A phenylalanine on a loop was the most distinctive residue of the site on the target, a DUF1905 domain-containing protein. The binder was an 80-residue minibinder. All structures and changes in binding described here were computed, and none was measured.

Target sequence: MAGTRYEFAAELWRWAARTEQWVFLRLPDDVSAEIADVPRPRAGFGAVKVAATIGGSRWRTSIFPERTGGPYVLPVKKAVRISEGLEVGDVARVGIETLDDAG

Starting binder sequence: SNKNKIPLTDQQIKNILEAKAKAGAGFAEMVDALAELKAKHGATSRELIRVLREGLPKYKGYVDDFVALLEEMLGTDDDQ

Predicted structure:
Amino acid sequence: MAGTRYEFAAELWRWAARTEQWVFLRLPDDVSAEIADVPRPRAGFGAVKVAATIGGSRWRTSIFPERTGGPYVLPVKKAVRISEGLEVGDVARVGIETLDDAG
Amino acid sequence: SNKNKIPLTDQQIKNILEAKAKAGAGFAEMVDALAELKAKHGATSRELIRVLREGLPKYKGYVDDFVALLEEMLGTDDDQ
Repeated sequence: MAGTRYEFAAELWRWAARTEQWVFLRLPDDVSAEIADVPRPRAGFGAVKVAATIGGSRWRTSIFPERTGGPYVLPVKKAVRISEGLEVGDVARVGIETLDDAG
Repeated sequence: SNKNKIPLTDQQIKNILEAKAKAGAGFAEMVDALAELKAKHGATSRELIRVLREGLPKYKGYVDDFVALLEEMLGTDDDQ
């Protein structure tokens, strides 16, 4: 079964680790709940494989539940931030398509 | 520089990450653990990926998620 596609706006924020500049955005609660409702094999802390789109950038990555029952977060790697001119605090228009191995 | 960091062996890194996995650590706790290993102990993304793949086979789900995070977040960082 092909995955479902979502679009939303989200702010880029920096993970608070003192010496690492890892940048994420958070999926809205309603989008996160819809993704979480799809049954998937339990693995690790619940990563879901996705195709992500911001502007002209499209890449395969994973989203991660920030906490149990909480929203998913998407890592936004440096190459995408540079290509799209994005910085922490900016709001990006994000597309997400889940990449399930449904038969 | 290396002089300000206390390097850990592969086994010590494995023990730290394995203890977190055994305790059922969630995403945020594991991101903090990886960041600390890099910041305080000079671990590289390549070293962490190797230790995860070789040292924690009983925790395959955690390993896959950690490797995915490290490969995506750290991108073109210096892996040498």

That phenylalanine, target Phe45, lay among binder Phe27 and Met30 from helix 2 and Tyr62, Asp65 and Phe66 from helix 4. Helix 2 also covered target Trp15 and Trp22, and both helices reached target Phe24 and Phe64. Each mutant was built from and compared with the working design, the best sequence up to that point.

## Mutant 1: G61S

Binder Gly61, in helix 4, only grazed target Ala43 and Gly44. The binder with G61S was predicted to be a hit comparable to the working design. Serine rested against Ala43, while binder Glu72 lost its hydrogen bond to target Thr61. These small changes may have offset each other, and glycine stayed.

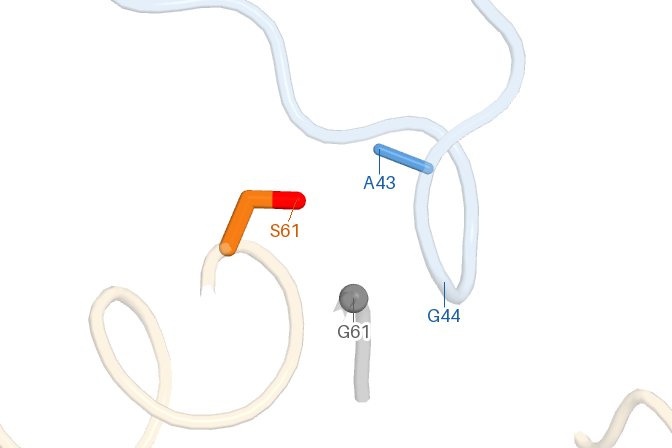
G61S beside target Ala43 and Gly44, with the old side chain gray, the new one orange and target residues blue. Only one of the repeated predictions is pictured each time, with dashes for its possible hydrogen bonds; some don't hold up in repeat predictions, and the text doesn't count them.

## Mutant 2: K38R

Binder Lys38, in helix 2, lay against target Trp22. With K38R in place, the binder was modelled to hold the target as before. Arginine met the same ring, probably because either long side chain could stretch along an indole. The substitution was not kept.

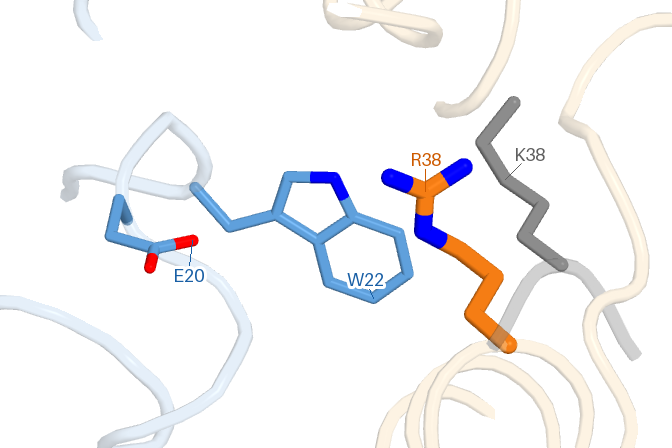
K38R with target Glu20 and Trp22.

## Mutant 3: D32N

Binder Asp32, in helix 2, formed a hydrogen bond with target Trp15. With D32N included, the binder was expected to track the working design closely. Asparagine kept the bond, suggesting that a neutral oxygen served the indole NH about as well as a charged one. Aspartate was retained.

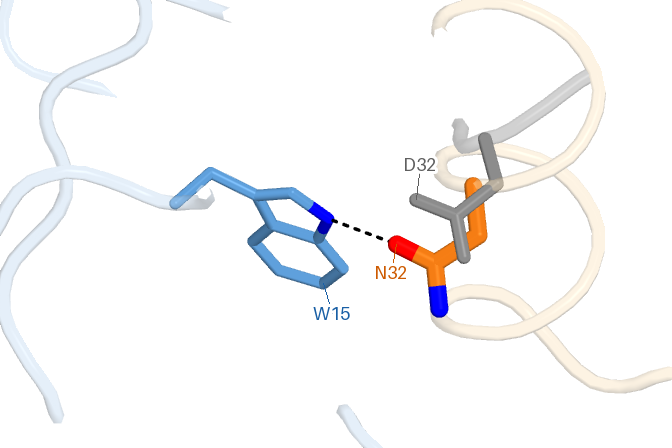
D32N with target Trp15.

## Mutant 4: A28V

Binder Ala28, in helix 2, also touched target Trp15. Compared with the working design, A28V was predicted to preserve affinity. Valine reached target Glu66 as well as Trp15, and binder Glu72 met target Pro75. There was apparently room for a branched side chain but little reward for it, and alanine remained.

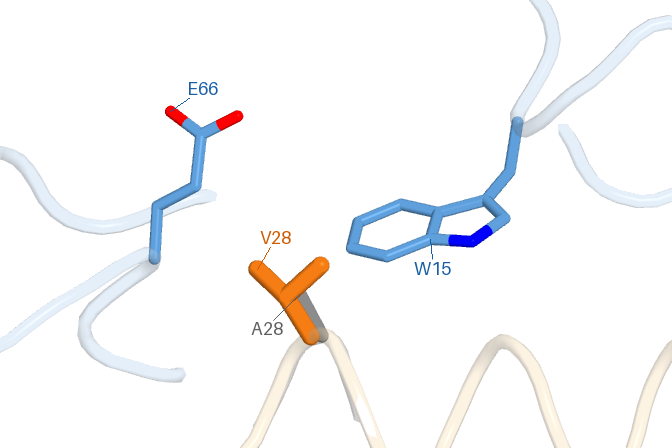
A28V with target Trp15 and Glu66.

## Mutant 5: F27Y/E72W/L74N

Binder Phe27 sat among target Trp15, Phe24, Phe45, Phe64 and Val73. In helix 4, Glu72 hydrogen-bonded to target Thr61, and Leu74 had no lasting target contact. For the F27Y/E72W/L74N mutant, the predicted strength of binding shrank.

Tyr27 lost touch with Phe24 and Val73, Trp72 traded the hydrogen bond for contact with target Phe24 and Pro75, and Asn74 found no partner. Binder Asp65 and Leu69 also slipped off target Ala47 and Phe64, respectively. A hydroxyl may have been unwelcome in the nonpolar cluster, but no single substitution could be blamed. All were set aside.

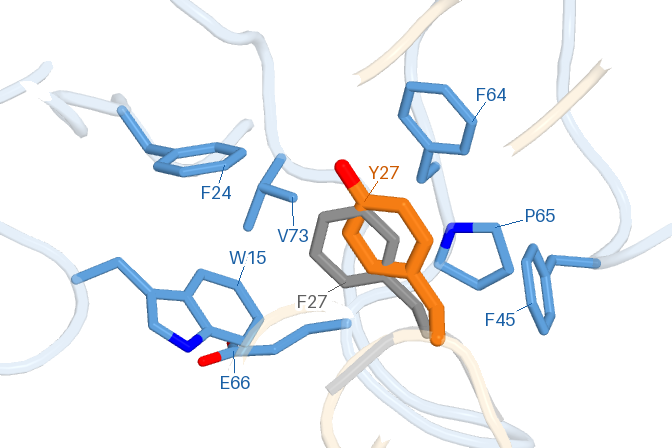
F27Y among target Trp15, Phe24, Phe45, Phe64 and Val73.

## Mutant 6: V31E/A35V/D65I

In binder helix 2, Val31 touched target Trp15 and Trp22, and Ala35 touched Trp22. Binder Asp65 hydrogen-bonded to the backbone of target Phe45 and lay against that residue and Ala47. The binder with V31E/A35V/D65I was computed to be a far weaker hit than the working design.

It could not be placed reliably on the target, so its contacts were unknown. A charge between the tryptophans, crowding at position 35 and loss of the hydrogen bond were all plausible causes. The mutant was dropped.

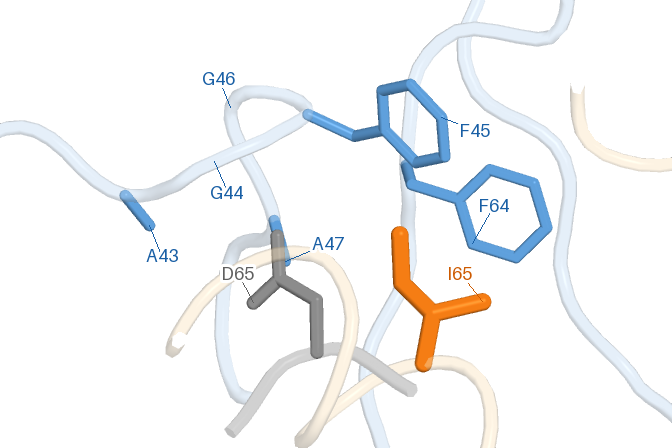
D65I with the target loop from Ala43 to Ala47 and target Phe64.

## Mutant 7: M73N

Binder Met73, in helix 4, leaned on target Trp22. Once M73N was introduced, the binder was predicted to bind much as before. Asparagine instead hydrogen-bonded to target Thr61 and touched Pro75, perhaps an even exchange for the lost nonpolar contact. Methionine stayed.

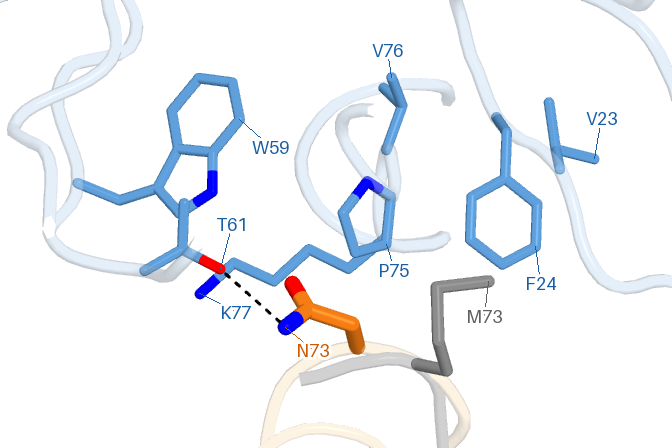
M73N with target Phe24, Trp59, Thr61, Pro75 and Lys77.

## Mutant 8: A68I

Binder Ala68, in helix 4, made only glancing contact with target Ser62 and Phe64. Carrying A68I, the binder was expected to stay level with the working design. Isoleucine settled against Phe64, while binder Asp65 lost contact with target Ala47. The added nonpolar surface seemed to bring no net benefit and was not retained.

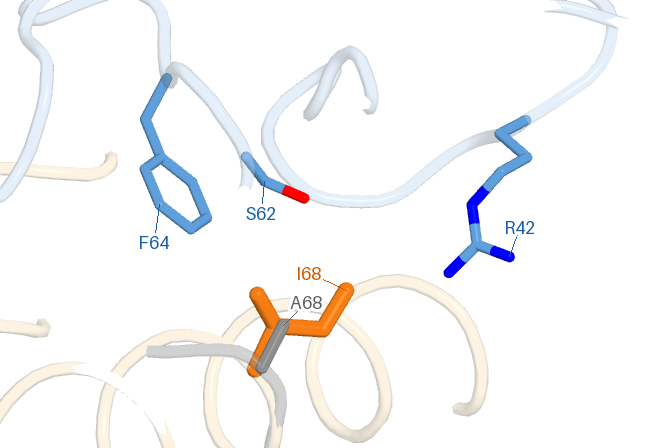
A68I with target Arg42, Ser62 and Phe64.

## Mutant 9: F66H

Binder Phe66, in helix 4, rested against target Phe45. Relative to the working design, F66H was predicted to reduce affinity. Histidine still touched Phe45, though binder Asp65 again lost target Ala47. The more polar imidazole was probably a poorer neighbor for a phenyl ring, since burying its nitrogens costs hydrogen bonds to water. Histidine was not adopted.

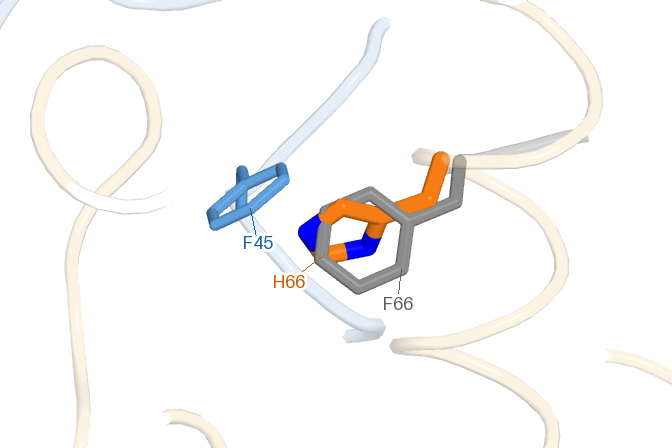
F66H with target Phe45.

## Mutant 10: G26T/L69F/T76D

Binder Leu69, in helix 4, touched target Phe24 and Phe64, whereas Gly26 in a loop and Thr76 in helix 4 had no regular target partners. For the G26T/L69F/T76D mutant, the computed strength of binding grew, and it became the working design.

Thr26 met target Arg67, and Phe69 spanned target Trp22, Phe24 and Phe64. Asp76 lay against target Lys77 and Lys78, hydrogen-bonded to the Lys78 backbone and formed a salt bridge with Arg81. Binder Ala28 gained a backbone-to-backbone hydrogen bond with target Glu66, and binder Glu72 bonded to target Trp59, although Asp65 left target Ala47. Both a larger ring among aromatics and an acid beside basic residues made chemical sense, but this mutant alone could not divide the credit.

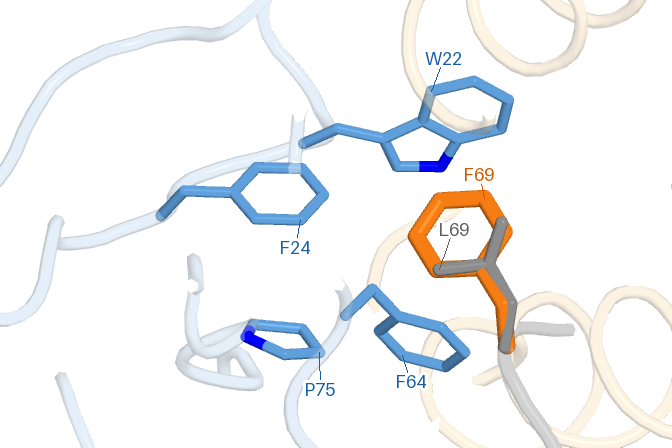
L69F with target Trp22, Phe24, Phe64 and Pro75.

## Mutant 11: F69L

This substitution restored leucine where binder Phe69 touched target Trp22, Phe24 and Phe64, leaving Thr26 and Asp76 in place. The binder with F69L was predicted to be a weaker hit than the working design. Leucine kept both phenylalanine contacts but fell short of Trp22, and binder Thr26 lost target Arg67. Phe69 therefore contributed in its own right, probably through its greater reach, and was kept.

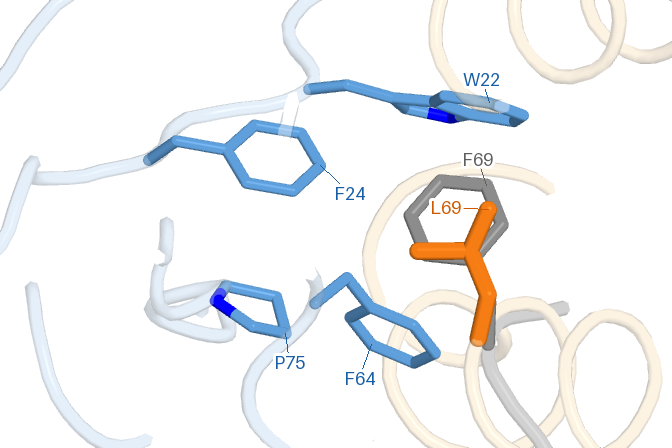
F69L with target Trp22, Phe24, Phe64 and Pro75.

## Mutant 12: A25P/K58N/E72S

In the binder's loops, Ala25 brushed target Phe45 and Lys58 had no consistent target contact. Binder Glu72 hydrogen-bonded to target Trp59. With A25P/K58N/E72S in place, the binder was modelled to bind as before.

Pro25 pressed against Phe45, Asn58 remained unengaged, and Ser72 lost the bond, merely skimming target Thr61, Pro75 and Lys77. Binder Phe27 reached target Glu66, and Asp65 bonded to the backbone of target Gly46. Either the Glu72 bond mattered little or these gains made up for it. The working design was unchanged.

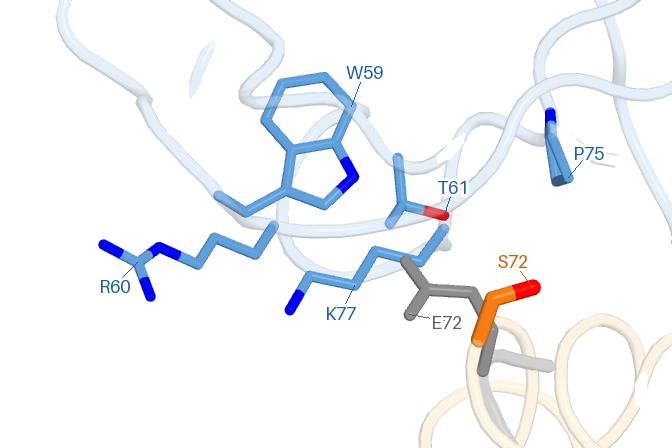
E72S with target Trp59, Thr61, Pro75 and Lys77.

## Mutant 13: E72D/D76R/D78Q

Binder Glu72 bonded to target Trp59, and Asp76 engaged target Lys77, Lys78 and Arg81. Binder Asp78, in a loop, had no stable target contact. With E72D/D76R/D78Q included, the binder was expected to underperform the working design.

Asp72 hydrogen-bonded to target Thr61, but neither Arg76 nor Gln78 held on to the target. Reversing the charge beside a basic patch was the likeliest cause, since it removed the salt bridge, though D76R was not tested alone. None of these substitutions went forward.

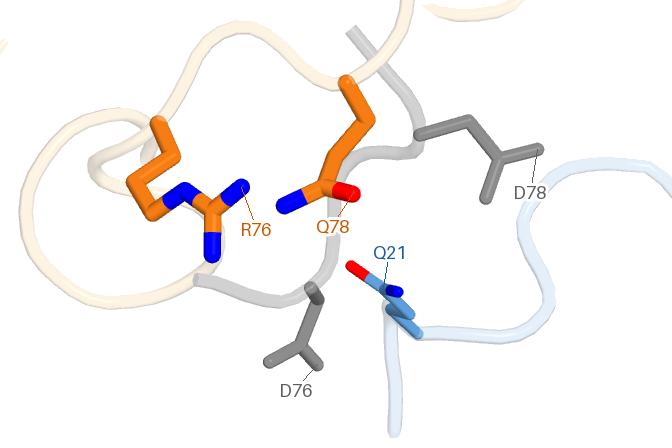
D76R and D78Q with target Gln21, the old binder laid onto the new pose.

## Mutant 14: A21L

Binder Ala21, in helix 1, made no sustained contact with the target. Compared with the working design, A21L was predicted to enhance affinity. Leucine only just reached target Phe45, and binder Phe27 lost target Phe24, so the contacts did not explain the gain. The larger side chain may have firmed up the binder's own packing near Phe45. A21L joined the working design.

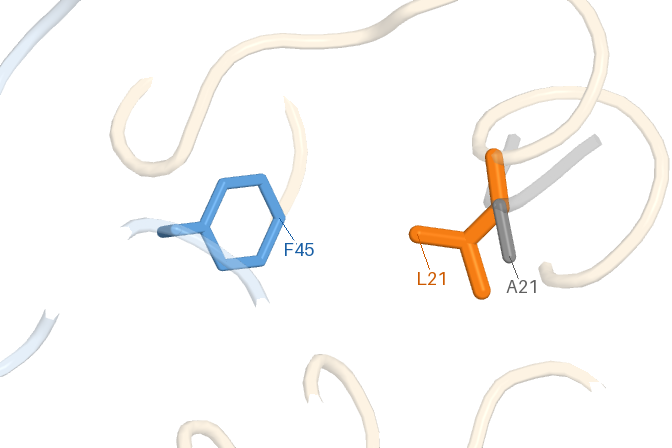
A21L with target Phe45.

## Mutant 15: D65A

Binder Asp65, in helix 4, hydrogen-bonded to the backbone of target Phe45 and touched both Phe45 and Phe64. For the D65A mutant, the predicted strength of binding shrank sharply.

Alanine kept only Phe64. Further along the helix, Met73 lost target Lys77 and Asp76 lost its salt bridge to target Arg81. New contacts of binder Leu21 with target Phe45, and of binder Phe27 with target Trp15 and Phe24, did not compensate. The carboxylate probably anchored the target loop by its backbone, which would also fit the large loss in the mutant containing D65I. Aspartate stayed.

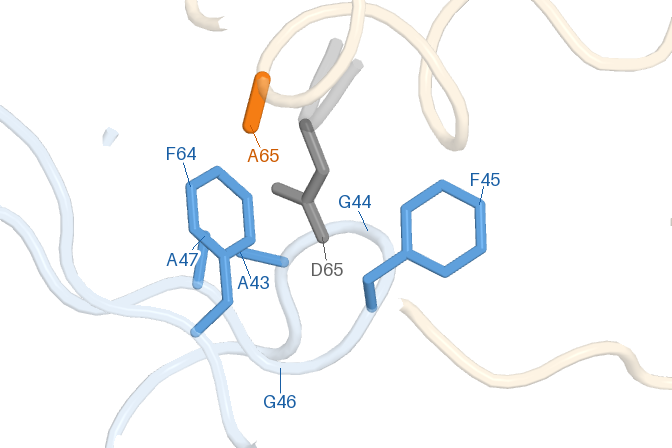
D65A with the target loop from Ala43 to Ala47 and target Phe64.

## Mutant 16: M30Y

Binder Met30, in helix 2, lay against target Phe45. The binder with M30Y was computed to be a weaker hit than the working design. Tyrosine still touched Phe45, and binder Ala39 gained contact with target Thr19, so the contacts offered no clear cause. A rigid ring with a hydroxyl may have fitted less well than flexible methionine, which was retained.

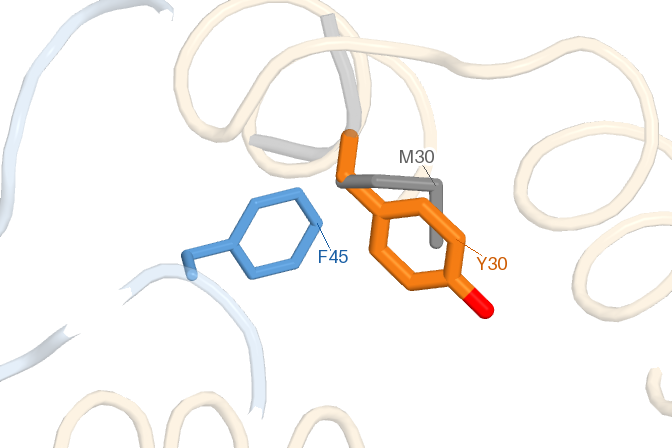
M30Y with target Phe45.

## Mutant 17: F66M

Binder Phe66 still met target Phe45 from helix 4. Once F66M was introduced, the binder was predicted to bind the target more tightly. Methionine kept that contact, and neighboring Asp65 gained a hydrogen bond to the backbone of target Gly46 and contact with Ala47, while binder Met73 lost target Lys77.

Together with F66H, this suggested that the position favored a nonpolar side chain but did not need a ring. A pliable chain may have let the target loop settle closer to Asp65. F66M was carried forward.

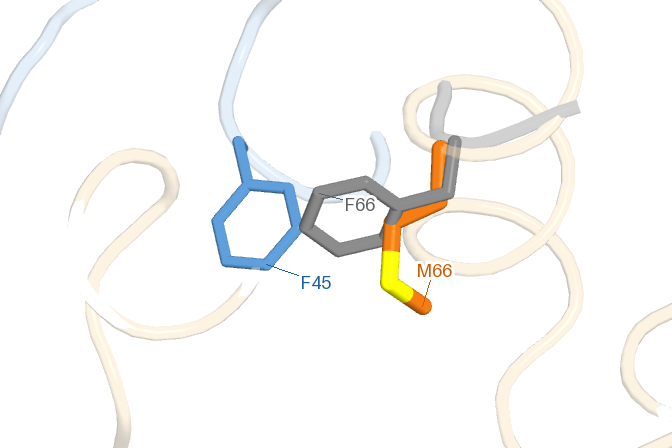
F66M with target Phe45.

## Mutant 18: L70D

Binder Leu70, in helix 4, touched target Trp22 in the working design. With L70D included, the binder was expected to fall far short of that design. Aspartate made no lasting target contact, and binder Phe69 lost target Pro75. A short, charged side chain was probably costly in these nonpolar surroundings and may also have disturbed the binder's own packing. Leucine remained.

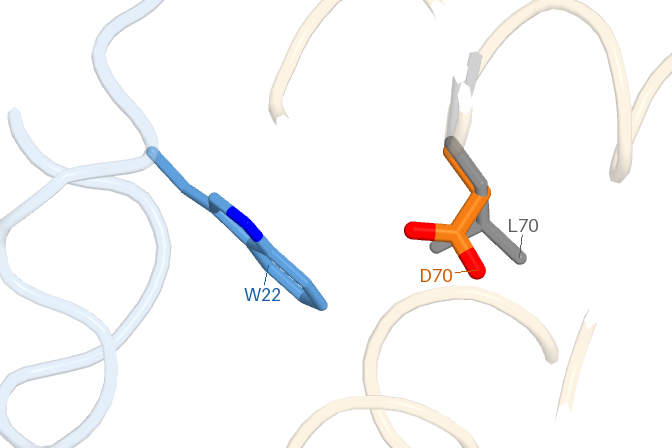
L70D with target Trp22.

## The best design and the target's preferences

The best design overall carried A21L/G26T/F66M/L69F/T76D. It was predicted to bind far better than the starting sequence, and its interface was modelled with confidence.

Final binder sequence: SNKNKIPLTDQQIKNILEAKLKAGATFAEMVDALAELKAKHGATSRELIRVLREGLPKYKGYVDDMVAFLEEMLGDDDDQ

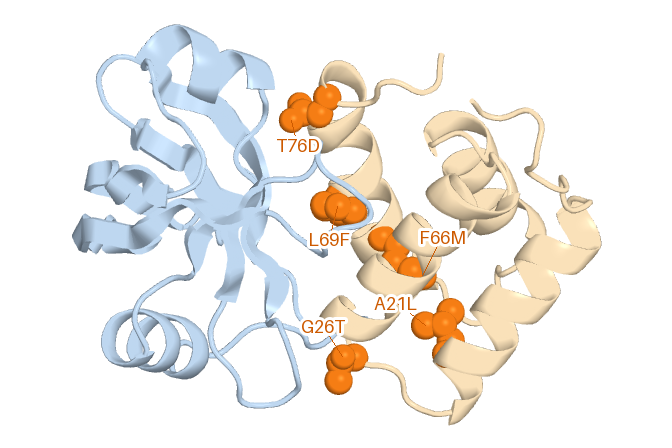
The whole final complex, with the target pale blue, the binder pale orange and side chains that differ from the start as orange spheres.

The predictions favored a nonpolar enclosure for target Phe45, formed by binder Phe27, Met30, Tyr62 and Met66, with Leu21 at its edge. Methionine was preferred to the rings tried at positions 30 and 66. Beside them, Asp65 supplied the best-supported polar interaction, hydrogen-bonding to the backbone of target Phe45 and Gly46.

Across target Trp22, Phe24 and Phe64, the models favored an aromatic residue at binder position 69, with nonpolar Leu70 next to Trp22. An acid at position 76 appeared to suit target Lys77, Lys78 and Arg81, although neither it nor Thr26 was tested alone. Binder positions 28, 32, 38, 61, 68 and 73 tolerated the alternatives tried without predicted gain.

The predictions argued most strongly against removing Asp65 or putting an acid at position 70. They also disfavored histidine at 66, tyrosine at 30, the smaller leucine at 69 and, less certainly, a positive charge at 76.